# Antibody Fv designs against a Sphingobacteriaceae DNA-binding protein

Target, a DNA-binding protein from Sphingobacteriaceae: MRKLFLFLLFLSAGYIAKSQTMVLAKDAAQYVGKTVTICDSVYSTKALDKLTLINLGGAFPKELITVVINKEDLGKFTSEPSSMYIGNNICVTGLVSEFKGKPQIVITDPKQIVVK

Starting Fv, numbered sequentially along each chain, with residues marked H: (heavy) or L: (light) to set them apart from unprefixed target residues: VH: QVQLTESGPGLVAPSQSLSITCTVSGFSDTSLVVHWVRQPPGKGLEWLVVIWSNGITNYNSALKSRLSISKDNSKSQVFLKMNSLQTDDTAMYYCARESNEMYWGQGTTLTVSS VL: DIELTQSPATLSVTPGDSVSLSCRASQSVLRNLHWYQQKSHESPRLLIKYASQSMSGIPSRFSGSGSGTDFTLSINSVETEDFGMYFCQQNVVAPATFGGGTKLEIK

Predicted starting complex, target first:
Amino acid sequence: MRKLFLFLLFLSAGYIAKSQTMVLAKDAAQYVGKTVTICDSVYSTKALDKLTLINLGGAFPKELITVVINKEDLGKFTSEPSSMYIGNNICVTGLVSEFKGKPQIVITDPKQIVVK
Amino acid sequence: QVQLTESGPGLVAPSQSLSITCTVSGFSDTSLVVHWVRQPPGKGLEWLVVIWSNGITNYNSALKSRLSISKDNSKSQVFLKMNSLQTDDTAMYYCARESNEMYWGQGTTLTVSS
Amino acid sequence: DIELTQSPATLSVTPGDSVSLSCRASQSVLRNLHWYQQKSHESPRLLIKYASQSMSGIPSRFSGSGSGTDFTLSINSVETEDFGMYFCQQNVVAPATFGGGTKLEIK
Repeated sequence: MRKLFLFLLFLSAGYIAKSQTMVLAKDAAQYVGKTVTICDSVYSTKALDKLTLINLGGAFPKELITVVINKEDLGKFTSEPSSMYIGNNICVTGLVSEFKGKPQIVITDPKQIVVK
Repeated sequence: QVQLTESGPGLVAPSQSLSITCTVSGFSDTSLVVHWVRQPPGKGLEWLVVIWSNGITNYNSALKSRLSISKDNSKSQVFLKMNSLQTDDTAMYYCARESNEMYWGQGTTLTVSS
Repeated sequence: DIELTQSPATLSVTPGDSVSLSCRASQSVLRNLHWYQQKSHESPRLLIKYASQSMSGIPSRFSGSGSGTDFTLSINSVETEDFGMYFCQQNVVAPATFGGGTKLEIK
């Protein structure tokens, strides 16, 4: 019936496209406060008492972005994340935040990381 | 080359406890992530538990109340304990070490029978 | 827990046939799906990790595909040493789970 209905579908498509924003790890700091997907290699990891760090795009302290898994979420993983992801190319989807001037993505679900 | 060897009691009476040791050798790093998996005769694989390098564990939900896992890093050994054995716990029990590869032991058979 | 359903339960084939084995997950596992081979009286052997990454030493006739909930292991030109059981596994979301298996047997 109506061309107006088709225009509403275009608005919905635009919203869907924003939820899949791909960002280079080197540009992550520009996206603080936004949900993005970043793909890069894991160069170093560190399993600390309260969290696990997974460093993309460079080894600590030269990483481009850090994926953070808090202790309360580690039990959602079967395999140890620090051992599982090291040396792999991964894609992470999540909210970019900042810690001490550096970009990070805190994840709460193993499905936020895909090994390529 | 990485090798895993399971050793256990073979035959156990119902209601008793199982204790199986996995000895891991031939690896050069300090990471020791070990899974236990069982296979009843003629049936598929059932994942039981994992212990991480840092000691974190995750258990099969249905068996959690009867399972425990521990390790001795100095001996590269991982220990599986299962309480309150019943005849349907009869299976081949495997340990497997996870790294970039997945290395399996040959398995040890447990028979639970009167 | 994530349930993995394999089909068919049994494939009877002649050496030289090409086959596909199916694995379906009860919820998306993205690409976190692995394939194992188990020959009679042997331990499982990891063939394919993360849906499509062949492990070292695996013959090129084995390949994996799929993402989300639907996954396939393909064997092009089955050889006599390929007969046995094939299991899919997801091993990143706790607890780890296996499929029920597909038996590949000689016709």

All structures and binding effects here are computed, not measured, and may be mistaken.

## The T78 loop and the light-chain contacts

The first mutant is H:S31T + H:N58D + L:A96V, and the predicted call is a large reduction in binding. In the starting design, H:S31 hydrogen-bonds to S83, H:N58 bonds to the backbone of F77, and L:A96 rests against T78 and bonds to it through its own backbone. The mutant cannot be placed reliably on the target, so its contacts are unknown. A new charge or extra bulk beside this loop could be responsible, but no single change can be blamed.

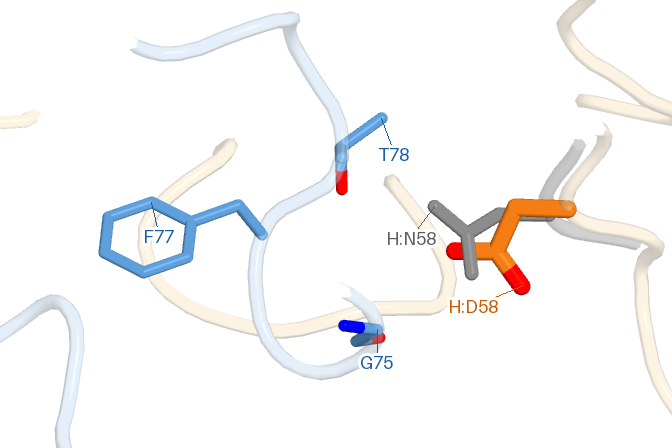
H:N58D laid onto the earlier design's pose near G75, F77 and T78, with the old side chain gray, the new one orange and the target blue. Dashes in these pictures mark polar contacts in a single prediction; a bond that most other predictions lack is treated as absent in the text.

With L:V92I in CDR-L3, predicted affinity increases relative to the parent sequence. Valine touches M84 and forms a backbone hydrogen bond with T78, whereas isoleucine lies against K111. L:R31 gains a bond to the V115 backbone and L:A94 meets T78, while H:W47 and H:W52 lose their hold on T78. The longer side chain may suit the hydrocarbon stretch of the lysine, though the benefit could equally come from the wider rearrangement. This mutant becomes the parent sequence.

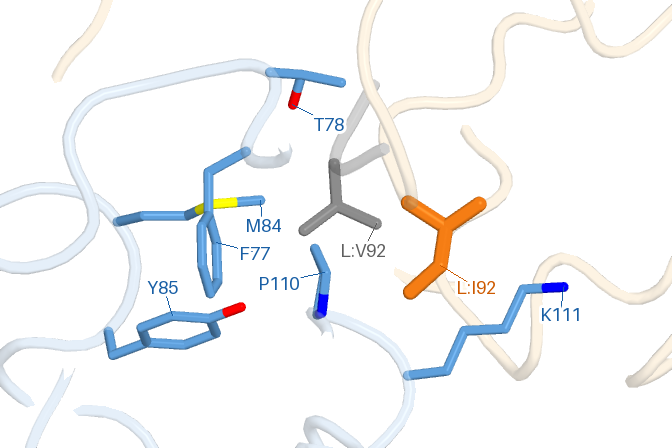
L:V92I with T78, M84, P110 and K111.

For L:Y50N in CDR-L2, the predicted outcome is a large loss of affinity. Both residues contact V115, so the contacts alone do not explain it. A broad aromatic ring probably covers this hydrophobic strand residue better than a small polar amide can. The tyrosine stays.

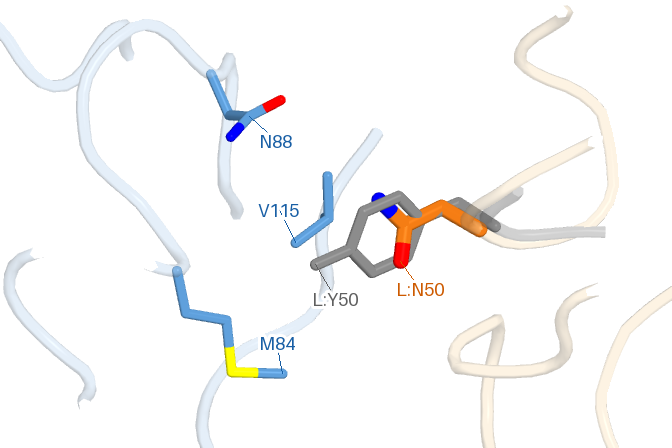
L:Y50N with M84, N88 and V115.

Set against the parent sequence, L:I92Y is predicted to underperform. Tyrosine keeps the K111 contact and adds P110, and new contacts appear elsewhere with S83 and M84. However, L:V93 loses P110, and L:Q27 and L:S28 lose their hydrogen bonds to K111. The ring may be bulky enough to displace its neighbours, so isoleucine is retained.

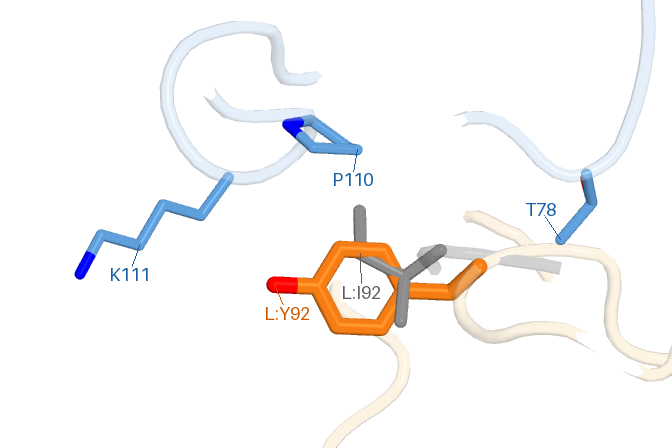
L:I92Y with T78, P110 and K111.

## CDR-H2, CDR-L1 and the tip of CDR-L3

Next comes H:W52Y + H:N54T + L:I92G, which is predicted to do little to binding. H:W52 in CDR-H2 spreads over L74, F77, S79, E80 and P81. Tyrosine trades part of that coverage for hydrogen bonds to the backbone of L74, F77 and S79. H:T54 settles against A47, which asparagine only grazes, and H:H35 gains a bond to S79. Glycine at L:92 gives up the K111 contact. Heavy-chain gains may offset light-chain losses, and the parent sequence is kept.

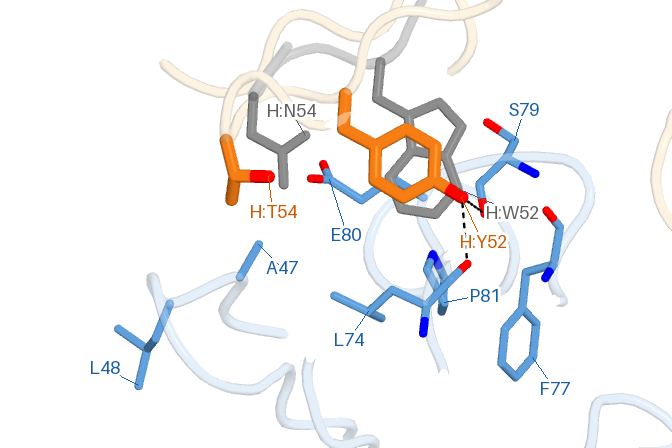
H:W52Y + H:N54T with A47, L74, F77, S79, E80 and P81.

With L:R31W in CDR-L1, modelled affinity decreases. Arginine lies along V114 and hydrogen-bonds to the V115 backbone, while tryptophan keeps only the V114 contact. The missing bond may contribute, as may the difficulty of fitting a large, rigid ring beside this strand. Arginine remains.

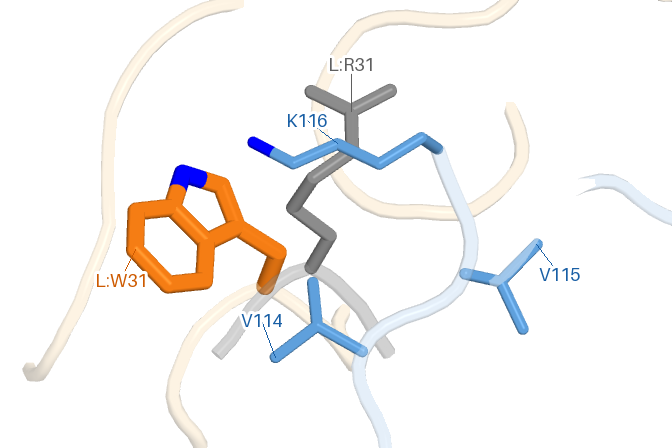
L:R31W with V114, V115 and K116.

For L:N32I + L:I92Q + L:A94W + L:P95H, the prediction is a large loss of affinity. L:I32 makes firmer contact with M84 than asparagine does, but L:Q92 only skims K111. L:W94 loses the alanine's backbone bond with K76 and most of its contact with T78. L:H95, like the proline, is marginal at T78. The tip of CDR-L3 may have no room for tryptophan, although removing the proline could also reshape the loop. None of these changes is kept.

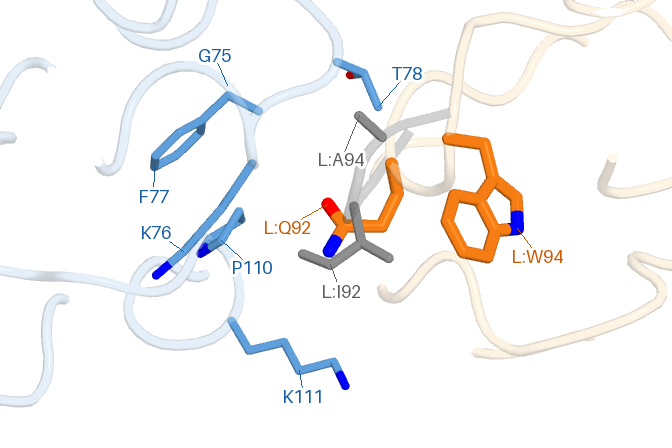
L:I92Q + L:A94W with K76, T78, P110 and K111.

The set H:S31T + L:S28A + L:Q53V + L:A94P roughly matches the parent sequence in predicted binding. H:T31 drops a faint contact with S83, L:A28 lacks the backbone bond to K111, and L:V53 cannot replace the glutamine's bond to the K116 backbone. Proline at L:94 has no amide hydrogen and loses the K76 bond, but it nestles against K76, F77 and T78. A compact residue there seems able to substitute shape for hydrogen bonding. The parent sequence is unchanged.

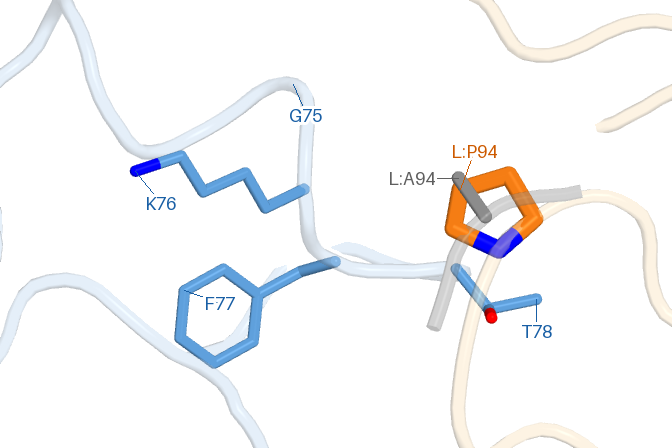
L:A94P with G75, K76, F77 and T78.

## The S79–E80 stretch and the D109–K111 patch

Turning to H:W52F + H:N54T + L:V93Y, the predicted call is enhanced binding. Phenylalanine keeps L74, S79 and E80 while releasing F77 and P81, and H:T54 again meets A47. H:H35 now touches and hydrogen-bonds to S79, perhaps because the smaller ring leaves it room. In CDR-L3, L:V93 reaches only P110, whereas tyrosine spans D109, P110 and K111 and hydrogen-bonds to D109. Either chain could supply the gain, and all three changes enter the parent sequence.

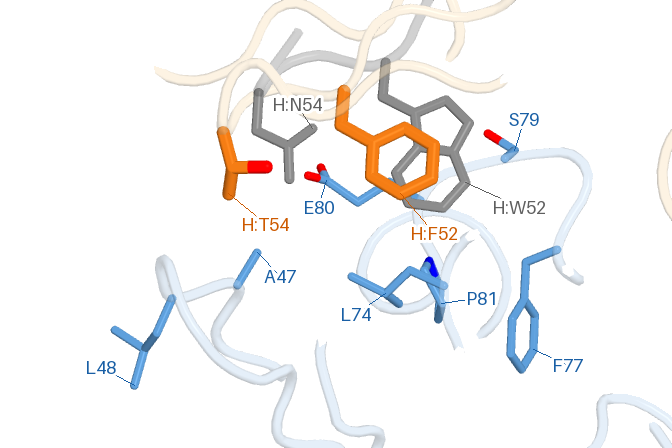
H:W52F + H:N54T with A47, L74, F77, S79, E80 and P81.

With H:V50Q + H:N58M + L:Q53A, computed affinity is about level with the parent sequence. Glutamine at H:50 reaches further than valine and hydrogen-bonds to S79 and the T78 backbone. H:M58 keeps the G75 contact but loses the bond to the F77 backbone, and L:A53 gives up bonds to N88 and K116. The polar gains and losses may simply cancel, and the set is not adopted.

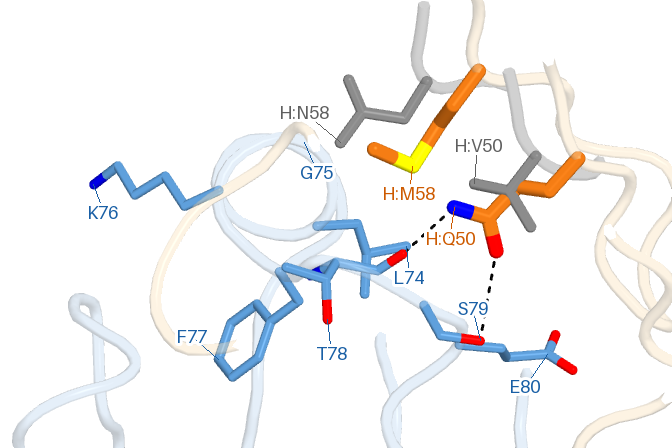
H:N58M + H:V50Q with G75, F77, T78 and S79.

For L:L30Y + L:Y93F + L:A94W + L:A96T, the expected outcome is a large loss of affinity. L:Y30 contacts K111 as leucine does, but L:F93 keeps only K111, losing D109 and P110. L:W94 again forfeits the backbone bond with K76, and both it and L:T96 merely brush T78. Crowding of CDR-L3 against the target loop is a plausible cause, though no change is isolated. The parent sequence stands.

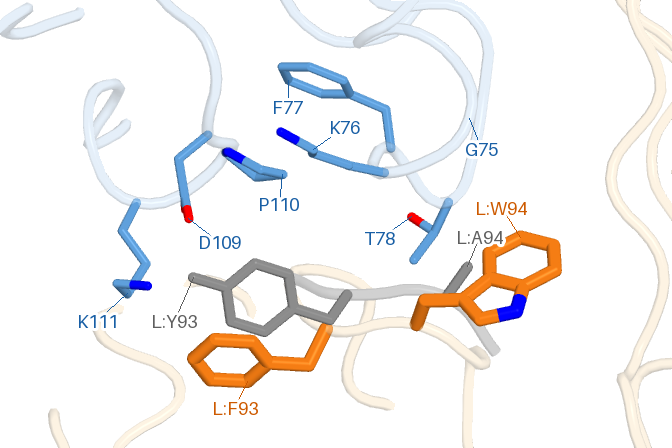
L:Y93F + L:A94W with K76, T78, D109, P110 and K111.

Compared with the parent sequence, L:S28D + L:Y50T + L:Y93W is predicted to fall far short. L:D28 retains the backbone bond to K111. L:T50 still touches V115 but loses the tyrosine's bond to the M84 backbone. L:W93 covers D109 and P110 without the hydrogen bond or the K111 contact, and H:H35 lets go of S79. Given the result for L:Y50N, removal of that ring is a likely contributor. The set is dropped.

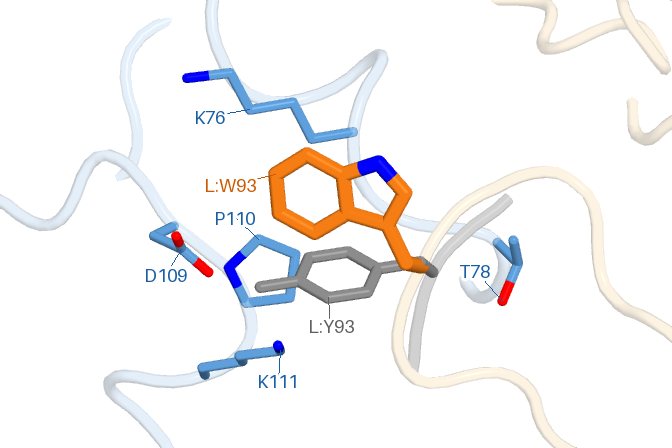
L:Y93W with T78, D109, P110 and K111.

## CDR-L3 and the heavy-chain loops

The next mutant, H:S28T + L:N91G + L:I92L + L:A96P, is predicted to enhance binding. Neither residue at H:28, in CDR-H1, makes lasting contact with the target. L:G91 sheds the asparagine's close contact with T78 but keeps its backbone bond to that residue. L:L92 holds P110 and releases K111, while L:P96 sits against T78 as alanine does. H:N58 and L:S28 also lose hydrogen bonds, so the contacts do not account for the gain. Glycine's freedom and proline's rigidity may together favor a loop shape that fits the target. All four changes pass into the parent sequence.

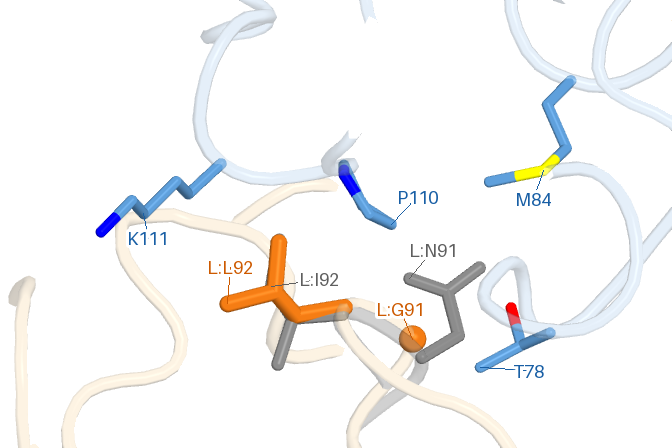
L:I92L + L:N91G with T78, M84, P110 and K111.

With H:F52W + L:L92V + L:Y93V + L:P96A, predicted affinity decreases. Each change restores a starting residue. Tryptophan regains F77 and P81, but H:H35 loses S79 and H:T54 loses A47. Both valines contact K111 in place of the earlier D109 and P110 contacts, and L:A96 stays against T78. The result supports the current residues as a group without ranking them, and they are kept.

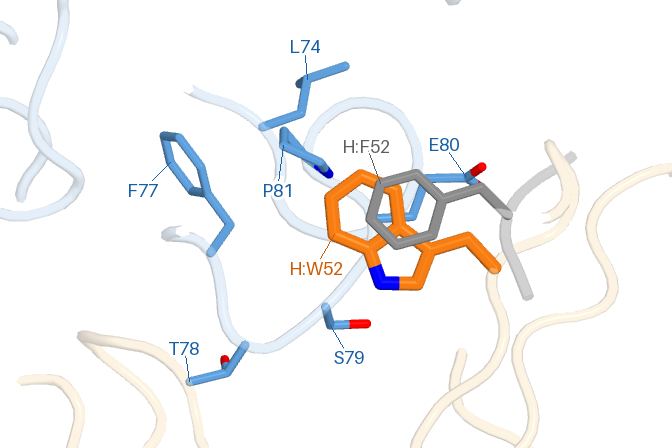
H:F52W with L74, F77, S79, E80 and P81.

For L:Y93L, the predicted outcome is essentially no change in affinity. Leucine keeps P110 but loses all contact with D109, while L:L92 picks up K111 and L:Q53 bonds to N88. The D109 hydrogen bond therefore appears dispensable here, and hydrophobic cover of P110 may be enough. Tyrosine stays in the parent sequence.

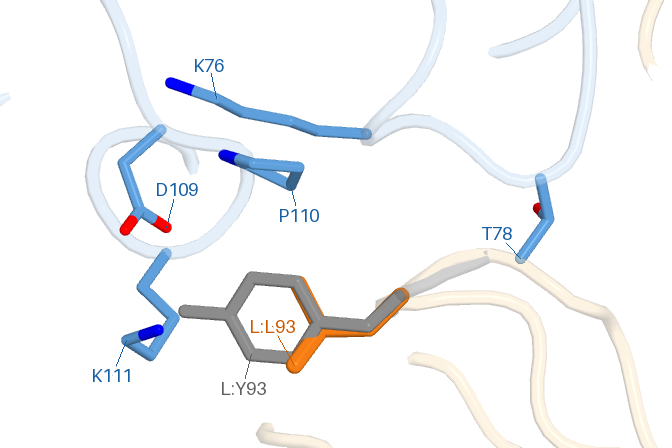
L:Y93L with T78, D109, P110 and K111.

In the model, H:T57K performs about as well as the parent sequence. Neither residue at this CDR-H2 position holds a contact with the target, which probably explains why the added charge is tolerated. H:F52 loses L74 at no evident cost. The change is not taken up.

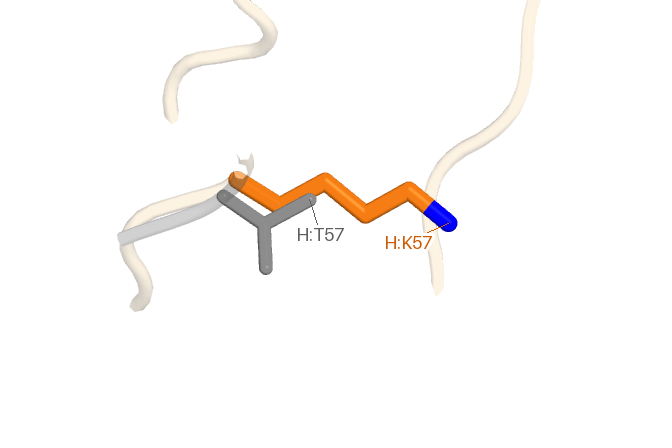
H:T57K, with no target residue close enough to be drawn.

Looking at H:V33Q + H:F52Y + L:R31L + L:G91L, the predicted call is little effect on binding. H:Q33 keeps the valine's E80 contact and adds a bond to S79, while H:E98 loses its own. H:Y52 adds P81 and bonds to the backbone of L74 and S79. L:L31 exchanges the V115 backbone bond for contact with V114, so arginine is not essential in this setting. L:L91 keeps the backbone bond to T78 and leans on T78 and M84. These exchanges seem to balance, and the parent sequence is retained.

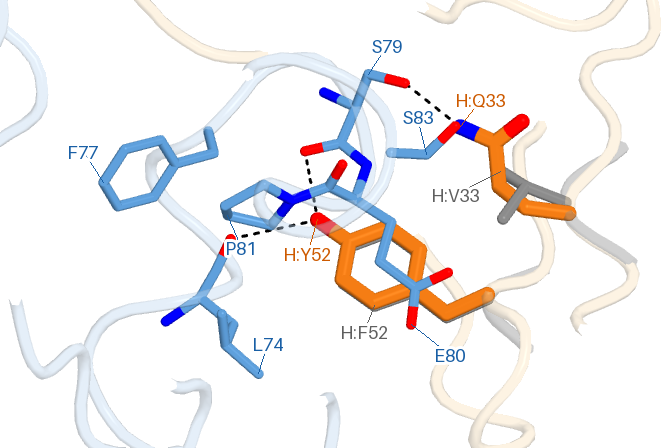
H:F52Y + H:V33Q with L74, S79, E80, P81 and S83.

## What the target wants from a binder

The best design carries H:S28T + H:W52F + H:N54T + L:N91G + L:V92L + L:V93Y + L:A96P. Its interface is modelled with confidence, and it is predicted to bind far better than the starting Fv.

Final sequence: VH: QVQLTESGPGLVAPSQSLSITCTVSGFTDTSLVVHWVRQPPGKGLEWLVVIFSTGITNYNSALKSRLSISKDNSKSQVFLKMNSLQTDDTAMYYCARESNEMYWGQGTTLTVSS VL: DIELTQSPATLSVTPGDSVSLSCRASQSVLRNLHWYQQKSHESPRLLIKYASQSMSGIPSRFSGSGSGTDFTLSINSVETEDFGMYFCQQGLYAPPTFGGGTKLEIK

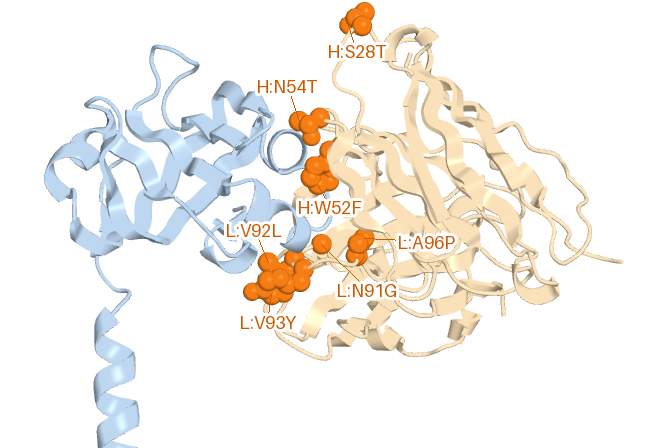
The whole final complex, with the target pale blue, the binder pale orange and side chains that differ from the start as orange spheres.

The predictions favor a binder that grips the K76–E80 stretch from both chains. CDR-L3 supplies backbone hydrogen bonds from L:G91 to T78 and from L:A94 to K76, with compact alanine or proline at L:94 and L:96. The heavy chain provides polar partners, H:H35 and H:E98 for S79 and H:S53 for E80. It also places an aromatic ring at H:52, where phenylalanine is in the best design and tyrosine appears workable, with H:T54 against A47.

At P110 and K111, the predictions favor isoleucine or leucine at L:92 and tyrosine or leucine at L:93, with L:L30 alongside. At V115 they favor keeping the ring of L:Y50, backed by L:R31.

The clearest changes to avoid are L:Y50N, tyrosine at L:92 and tryptophan at L:31, each of which lowers predicted affinity on its own. Tryptophan at L:94 is also suspect, although it appears only alongside other changes. Extra hydrogen bonds do not reliably improve the predictions, so the fit of the loops deserves at least as much attention.